The site considered here, on a STAS/SEC14 domain-containing protein, poses a problem of mixed chemistry. A binder must cover a nonpolar helical face (target F49, L52, L53, L56 and A57) while accommodating the polar and charged groups around it (target K17, N22, K46, S50, Q54 and K86). All structures and binding effects below are computed rather than measured, and may be mistaken.

Target sequence: MNLNPPHNLPSNFKLEKVLETNIGIIYFYGNIVVVEAKEGTTVSHKSGFSTLLQGLAYLGTKPWVYIAHRVQSYSVKPTDYKYLNKVTTLKAMVVVAYSDIARSNAELESKFCKKPFAVFDDLTLAAIWGKQFIK

Starting binder, a 118-residue nanobody: QVQLVEYGGGSVQAGGYLRLSCVASGSTSSILATGWYRQAPGKERELVASINPEGFIDYADSVKGRFTISRDNAKNTVYLQMNSLKPEDTAVYYCAALSLRNRIVLYWGQGTQVTVSS

In silico complex, binder last:
């Protein structure tokens, strides 16, 4: 049975899995992974490792793209990108944010990420951009 | 490298209990999180519970209140106590560890069968 997707993405992005975690909800559109963290959450390495374990357990060795869909305000400590940089199956990072301030903050975060990194205000454009890195 | 071996699987009647052990060896100081997964025939592998070295714990909703994950740091062992077992808990149970040395790697055990009879 197909899941009912909460995002208005083109039909070629099929929602295959949803994980509800302590930091928020993870939506797997195949290898395009959309993460929506709870408002006011500071994602920490302590709680984030359990979430990363769950994501990698599902994805296996498949290449993937991480889309931080910041519908609500949350942040990632720039120094925690050192862990994501060491995930070899992660091929690109994308931030989707809906204010100039949030996008400016994401551009600062990009300085700590060694993967291809982009910032958008549109989830469909983010998914299309990210898909080029996972064929 | 990290090696994981599961112990404690077997057959039990509904309402019974089992305790699984996941013994880690090798570069165990590099483990960032350990989890129990299960896979029933024809179903996807699903998370049951996870624990990190500092004791942060997460459970699947289907096992909350019945299963307890714990860690013995001296033995490099993570346990899953399974109480009030149901036939739908029948699955192969796998231990998984997220490890960091120079790269993030996910290691899996070989699995242990749990069978719950009605």
């Amino acid at each position: 049975m197909n899941l009912n997707p909460p995002h208005n993405l083109p039909s070629n992005f099929k929602l295959e899995k949803v994980l509800e975690t302590n930091i928020g909800i993870i939506y797997f559109y195949g290898n395009i992974v959309v993460v929506e963290a709870k408002e006011g959450t500071t994602v920490s390495h302590k709680s984030g490792f359990s979430t990363l374990l769950q994501g990698l357990a599902y994805l296996g060795t498949k290449p993937w793209v991480y889309i931080a869909h910041r519908v609500q305000s949350y942040s990632v400590k720039p120094t925690d990108y050192k862990y994501l940089n060491k995930v070899t199956t992660l091929k690109a990072m994308v931030v989707v944010a809906y204010s100039d301030i949030a996008r400016s903050n994401a551009e600062l975060e990009s300085k700590f990420c060694k993967k291809p990194f982009a910032v958008f205000d549109d989830l469909t454009l983010a998914a299309i951009w990210g898909k080029q890195f996972i064929k | 490298q990290v090696q994981l071996v599961e112990y404690g699987g077997g057959s039990v009647q509904a309402g019974g209990y089992l305790r699984l052990s996941c013994v880690a060896s090798g570069s165990t100081s590099s483990i960032l999180a350990t989890g129990w997964y299960r896979q029933a025939p024809g179903k996807e592998r699903e998370l049951v519970a996870s624990i990190n070295p500092e004791g942060f714990i997460d459970y699947a909703d289907s096992v909350k209140g019945r299963f307890t994950i714990s860690r013995d740091n001296a033995k490099n062992t993570v346990y899953l106590q399974m109480n009030s077992l149901k036939p739908e808990d029948t699955a192969v149970y796998y231990c998984a560890a997220l490890s960091l040395r120079n790269r993030i790697v996910l290691y899996w055990g070989q699995g242990t069968q749990v069978t719950v009879s009605s």

Numbering is sequential along each chain and follows no antibody scheme. All substitutions are in the binder.

Under L32P, L100I and I104F, predicted affinity for the target goes down sharply. In the starting binder, L32 of CDR1 rests on target F49. In CDR3, L100 lies against target Y83 and K86, while I104 meets target V87 and makes a backbone-to-backbone hydrogen bond with target K86. The variant cannot be placed reliably, so its contacts are unknown, and the starting design is kept.

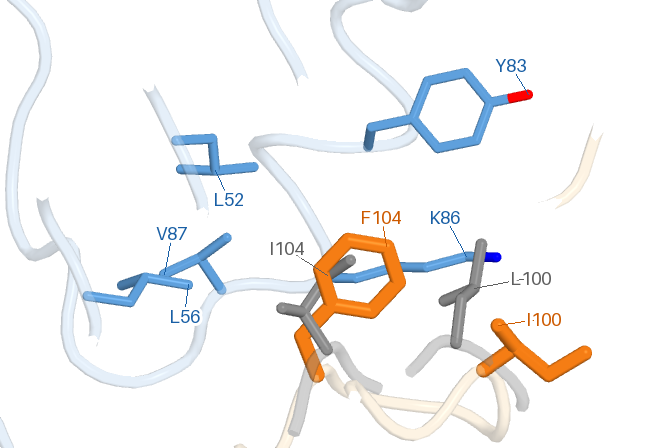
I104F and L100I near target L52, Y83, K86 and V87, with old side chains in gray, new ones in orange and target residues in blue. Only one of the repeated predictions is pictured each time, with dashes for its possible hydrogen bonds; some don't hold up in repeat predictions, and the text doesn't count them.

Modelled binding, given L32Q, F56D and L98Y, drops steeply. Binder L98, in CDR3, originally covers target F49, L52 and L53, and F56, in CDR2, leans on target N22. All three replacements are more polar, which may make them costlier to bury, but no dependable structure emerges to test this inference.

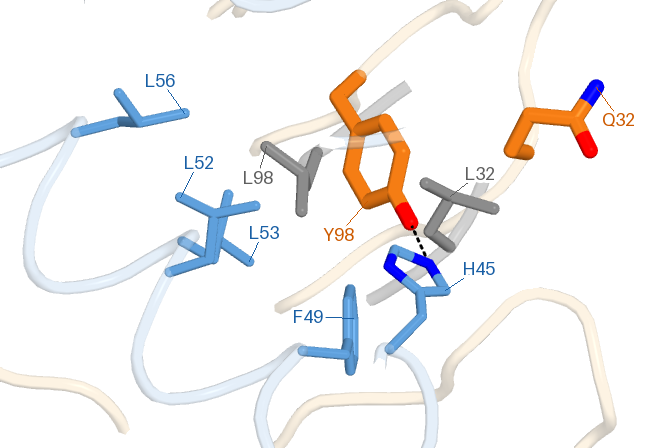
L98Y and L32Q beside target F49, L52 and L53.

For the design with F56I, L98G and L100I, the computed strength of binding shrinks greatly. Glycine removes the side chain that spans target F49, L52 and L53, plausibly leaving a cavity. The binding geometry is uncertain, however, and either isoleucine could also contribute.

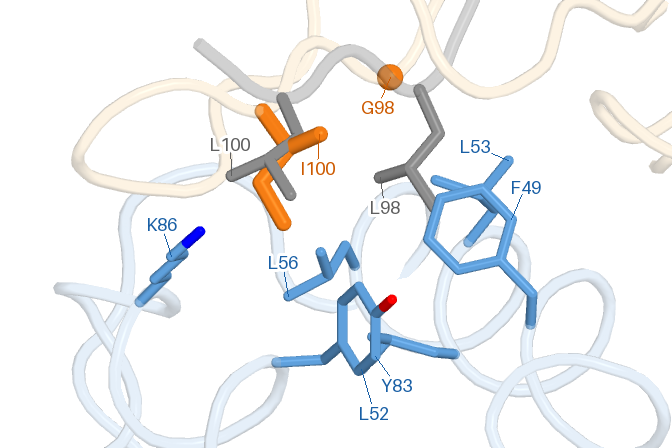
L98G and L100I with target F49, L52, L53, Y83 and K86.

By the model's reckoning, the design with N52S and R101T is a stronger binder than the starting one. In CDR2, N52 hydrogen-bonds to the backbone of target K46, whereas S52 only grazes target K46 and S50. In CDR3, R101 has no lasting contact, and T101 brushes target K86. These contacts do not explain the gain, although removing a positive charge near a lysine may help. Both substitutions are carried forward.

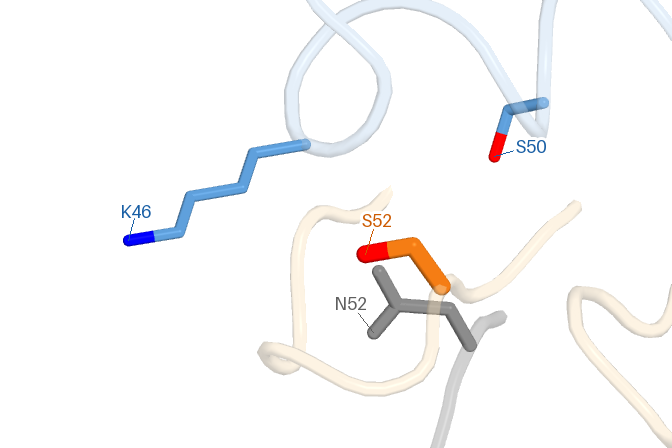
N52S beside target K46 and S50.

Under D58N and L98N, predicted affinity goes down relative to the best design so far. Binder D58, in CDR2, hydrogen-bonds to target Q54, but N58 only skims that region. Binder N98 keeps contact with target L53 and hydrogen-bonds to the backbone of target F49, giving up the leucine's packing on F49 and L52. Elsewhere, binder I104 gains target L52 and Y83, while framework Y37 loses target L53. The new contacts apparently fail to offset the losses.

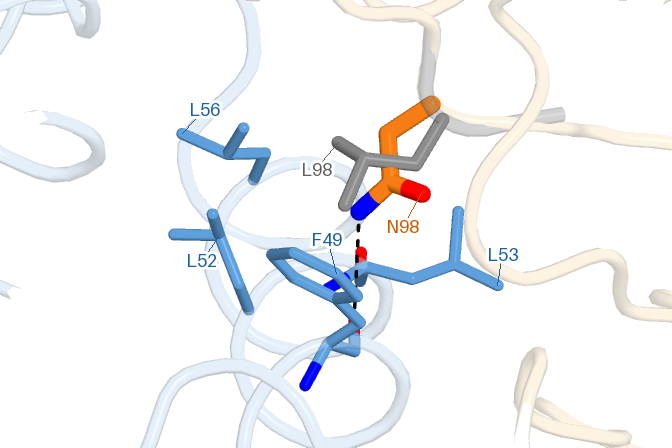
L98N among target F49, L52, L53 and L56.

Given G35S and L106F, binding is expected to drop far below that of the best design so far. Binder G35, in CDR1, lightly touches target L53, and L106, in CDR3, sits against target L56 and A57. Both replacements add volume and may crowd the helix, though the variant's placement is too uncertain to show it.

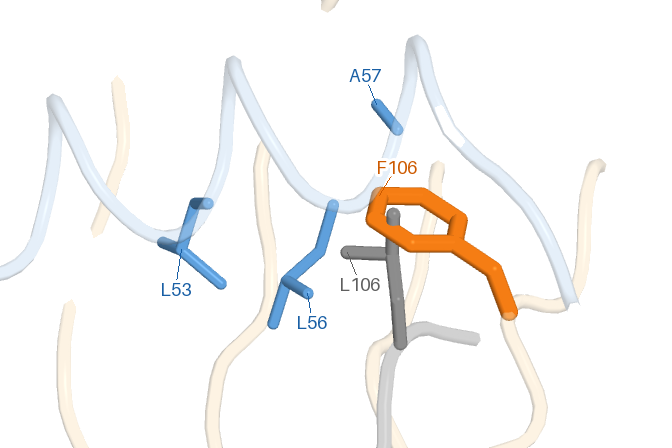
L106F next to target L53, L56 and A57.

For the design with S50P and P53S, both in CDR2, predicted binding strength shrinks markedly. Binder S50 makes only glancing contact with target S50 and Q54 at this stage, whereas P50 presses on target F49 and S50. Binder position 53 has no steady contact in either form. Binder Y37, L47 and S52 gain contacts along the helix, but L32 and L98 both lose target F49, and D58 loses its hydrogen bond to target Q54. This suggests a shift to a less favorable fit.

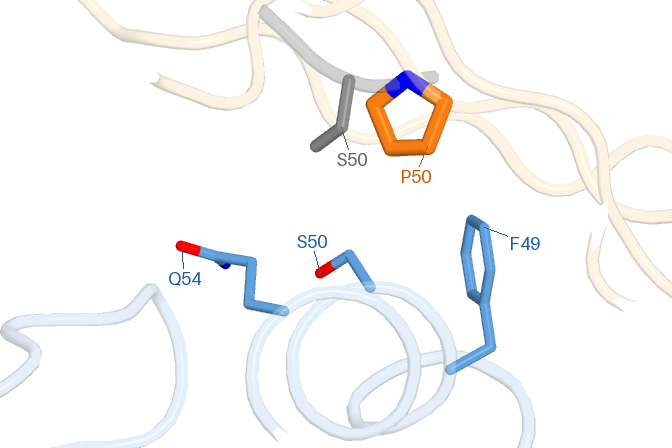
S50P facing target F49, S50 and Q54.

The model rates the design with T34L and G35S a weaker binder than the best design so far. Binder T34 grazes target L53, and L34 loses even that contact. Binder S35 packs against the same leucine more fully than glycine does, while the hydrogen bond from binder D58 to target Q54 disappears. A hydroxyl against a nonpolar side chain may be unfavorable, but its effect is not isolated.

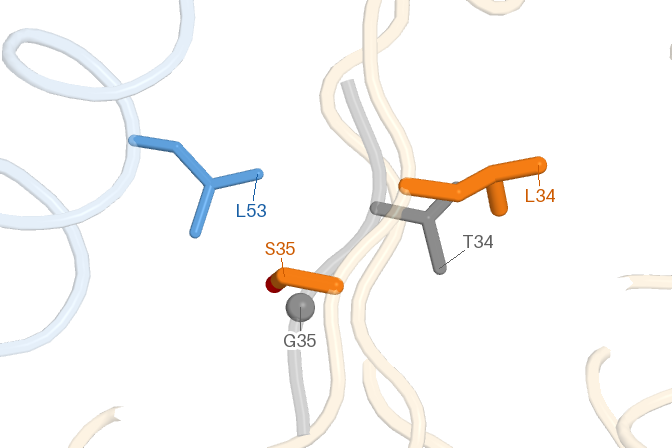
G35S and T34L near target L53.

Under L32E, T34V and N102W, computed affinity goes down a long way. Beforehand, binder L32 lies on target F49, while T34 and N102 only brush target L53 and K86, respectively. A carboxylate beside an aromatic ring is a plausible liability, but without a trustworthy structure the cause remains open.

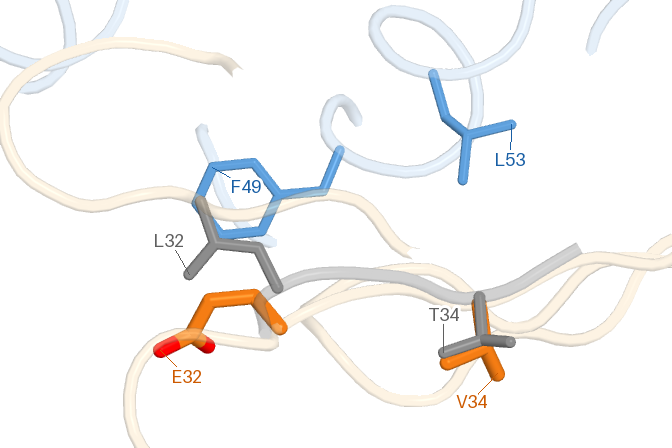
L32E and T34V, laid onto the earlier design's pose, with target F49 and L53.

Predicted binding, given L32T and L98M, drops heavily. Both binder leucines contact target F49. Threonine is shorter and more polar, and methionine is more flexible, so the pair may no longer match the surface around that ring. The new contacts cannot be established with confidence.

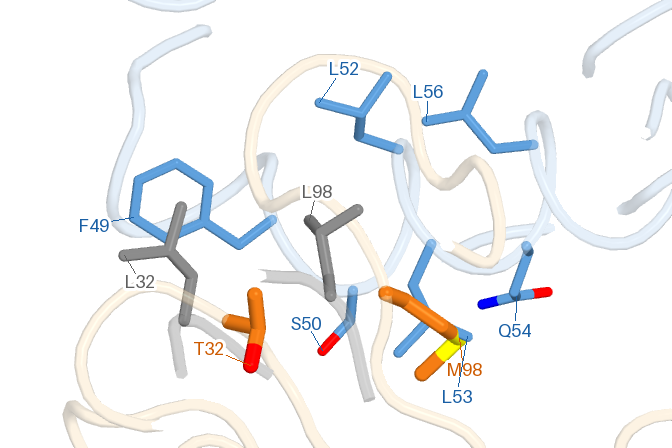
L98M and L32T, superimposed on the earlier design's pose, with target F49, L52 and L53.

For the design with E54D and R103D, the modelled strength of binding grows. Binder residue 54 packs against target K46, and residue 103 against target T88, both before and after, so the contacts offer no explanation. Charge may matter, since R103D turns a positive side chain negative in the vicinity of target K86, but the shorter acid at 54 could also contribute. This becomes the best design so far.

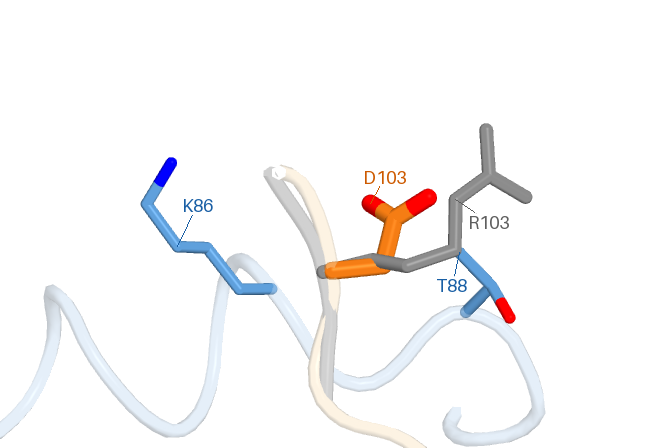
R103D beside target K86 and T88.

By the model's estimate, the design with L32F and S50Q is a much weaker binder than the best design so far. Binder F32 still meets target F49, but binder L98 no longer does. Binder S50 hydrogen-bonds to target S50 in the parent design, whereas Q50 merely rests against it. Larger side chains may therefore preserve local contact while disturbing the fit nearby.

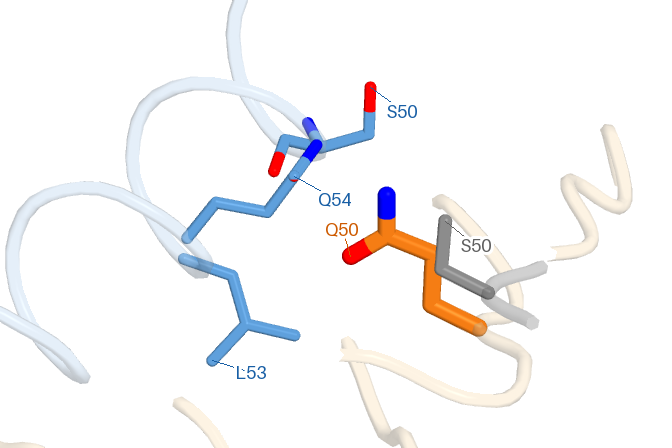
S50Q opposite target S50, L53 and Q54.

Under P53S, D58E and V105T, predicted affinity goes up. Binder D58 by now scarcely reaches target Q54, whereas E58 hydrogen-bonds to target S50 and Q54 and to the backbone of target N22. Binder S53 gains a faint contact with target F49, and position 105 remains without a steady partner. The extra methylene of glutamate, which extends the carboxylate toward these polar groups, is the likeliest explanation, although it is not tested alone. All three substitutions are retained.

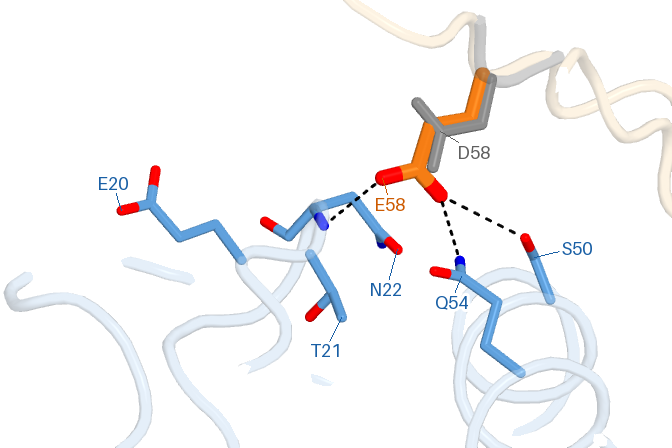
D58E with target N22, S50 and Q54.

Given S50A and E58A, computed binding drops well below that of the best design so far. Binder A50 loses the hydrogen bond to target S50, and A58 loses those to target N22, S50 and Q54, leaving only marginal contact. The large loss supports a role for this polar network, without separating the two positions.

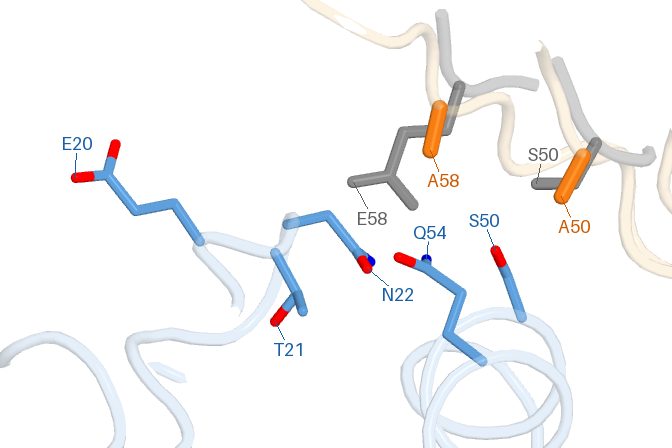
E58A and S50A with target N22, S50 and Q54.

For the design with L32I, D103S and L106Y, expected binding strength shrinks severely. The replaced binder residues contact target F49, target T88, and target L56 and A57, respectively. Altered branching at 32, lost charge at 103 or a bulky phenol at 106 could each be responsible, and no reliable complex is available to distinguish them.

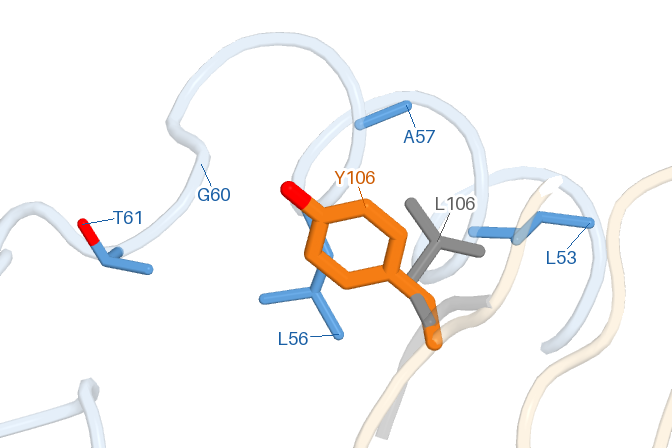
L106Y near target L53, L56 and A57.

The best design overall carries N52S, P53S, E54D, D58E, R101T, R103D and V105T. It is predicted to bind far better than the starting nanobody, and its interface is modelled with confidence.

Final sequence: QVQLVEYGGGSVQAGGYLRLSCVASGSTSSILATGWYRQAPGKERELVASISSDGFIEYADSVKGRFTISRDNAKNTVYLQMNSLKPEDTAVYYCAALSLTNDITLYWGQGTQVTVSS

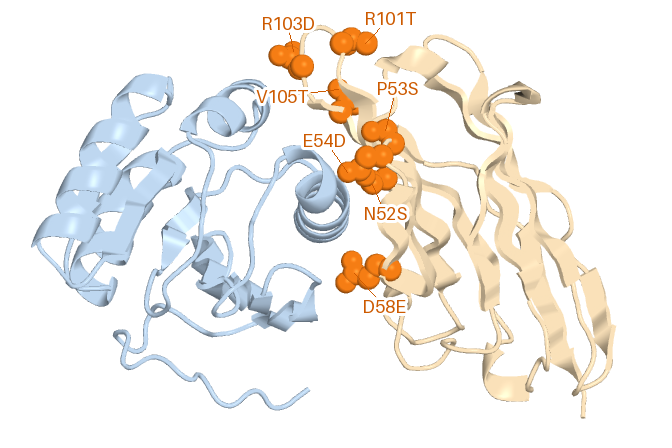
The final complex, with the target in pale blue, the binder in pale orange and the side chains that differ from the start as orange spheres.

Against this target, the predictions favor a closely fitted hydrophobic core. Binder L32 and A33 cover target F49, L98 spans target F49, L52 and L53, and L106 meets target L56 and A57, with framework Y37, L47 and W108 extending the coverage of the helix. Binder L100 and I104 supply aliphatic contacts around target Y83 and K86, supported by hydrogen bonds from the backbones of binder N102 and I104 to that lysine.

At the polar margin, the predictions favor a small hydroxyl at binder position 50 and a glutamate at 58 that reaches target N22, S50 and Q54. They also lean toward acidic or neutral residues near the target's lysines: binder E44 forms a salt bridge with target K17, D54 lies against target K46, and T101 and D103 replace arginines near target K86.

The changes to avoid, on these predictions, are replacing binder leucines 32, 98, 100 or 106, even with other nonpolar residues, replacing binder S50, and introducing serine at binder position 35. Every design containing such a change fares worse, but each also carries other substitutions, so the preference at any single position remains an inference.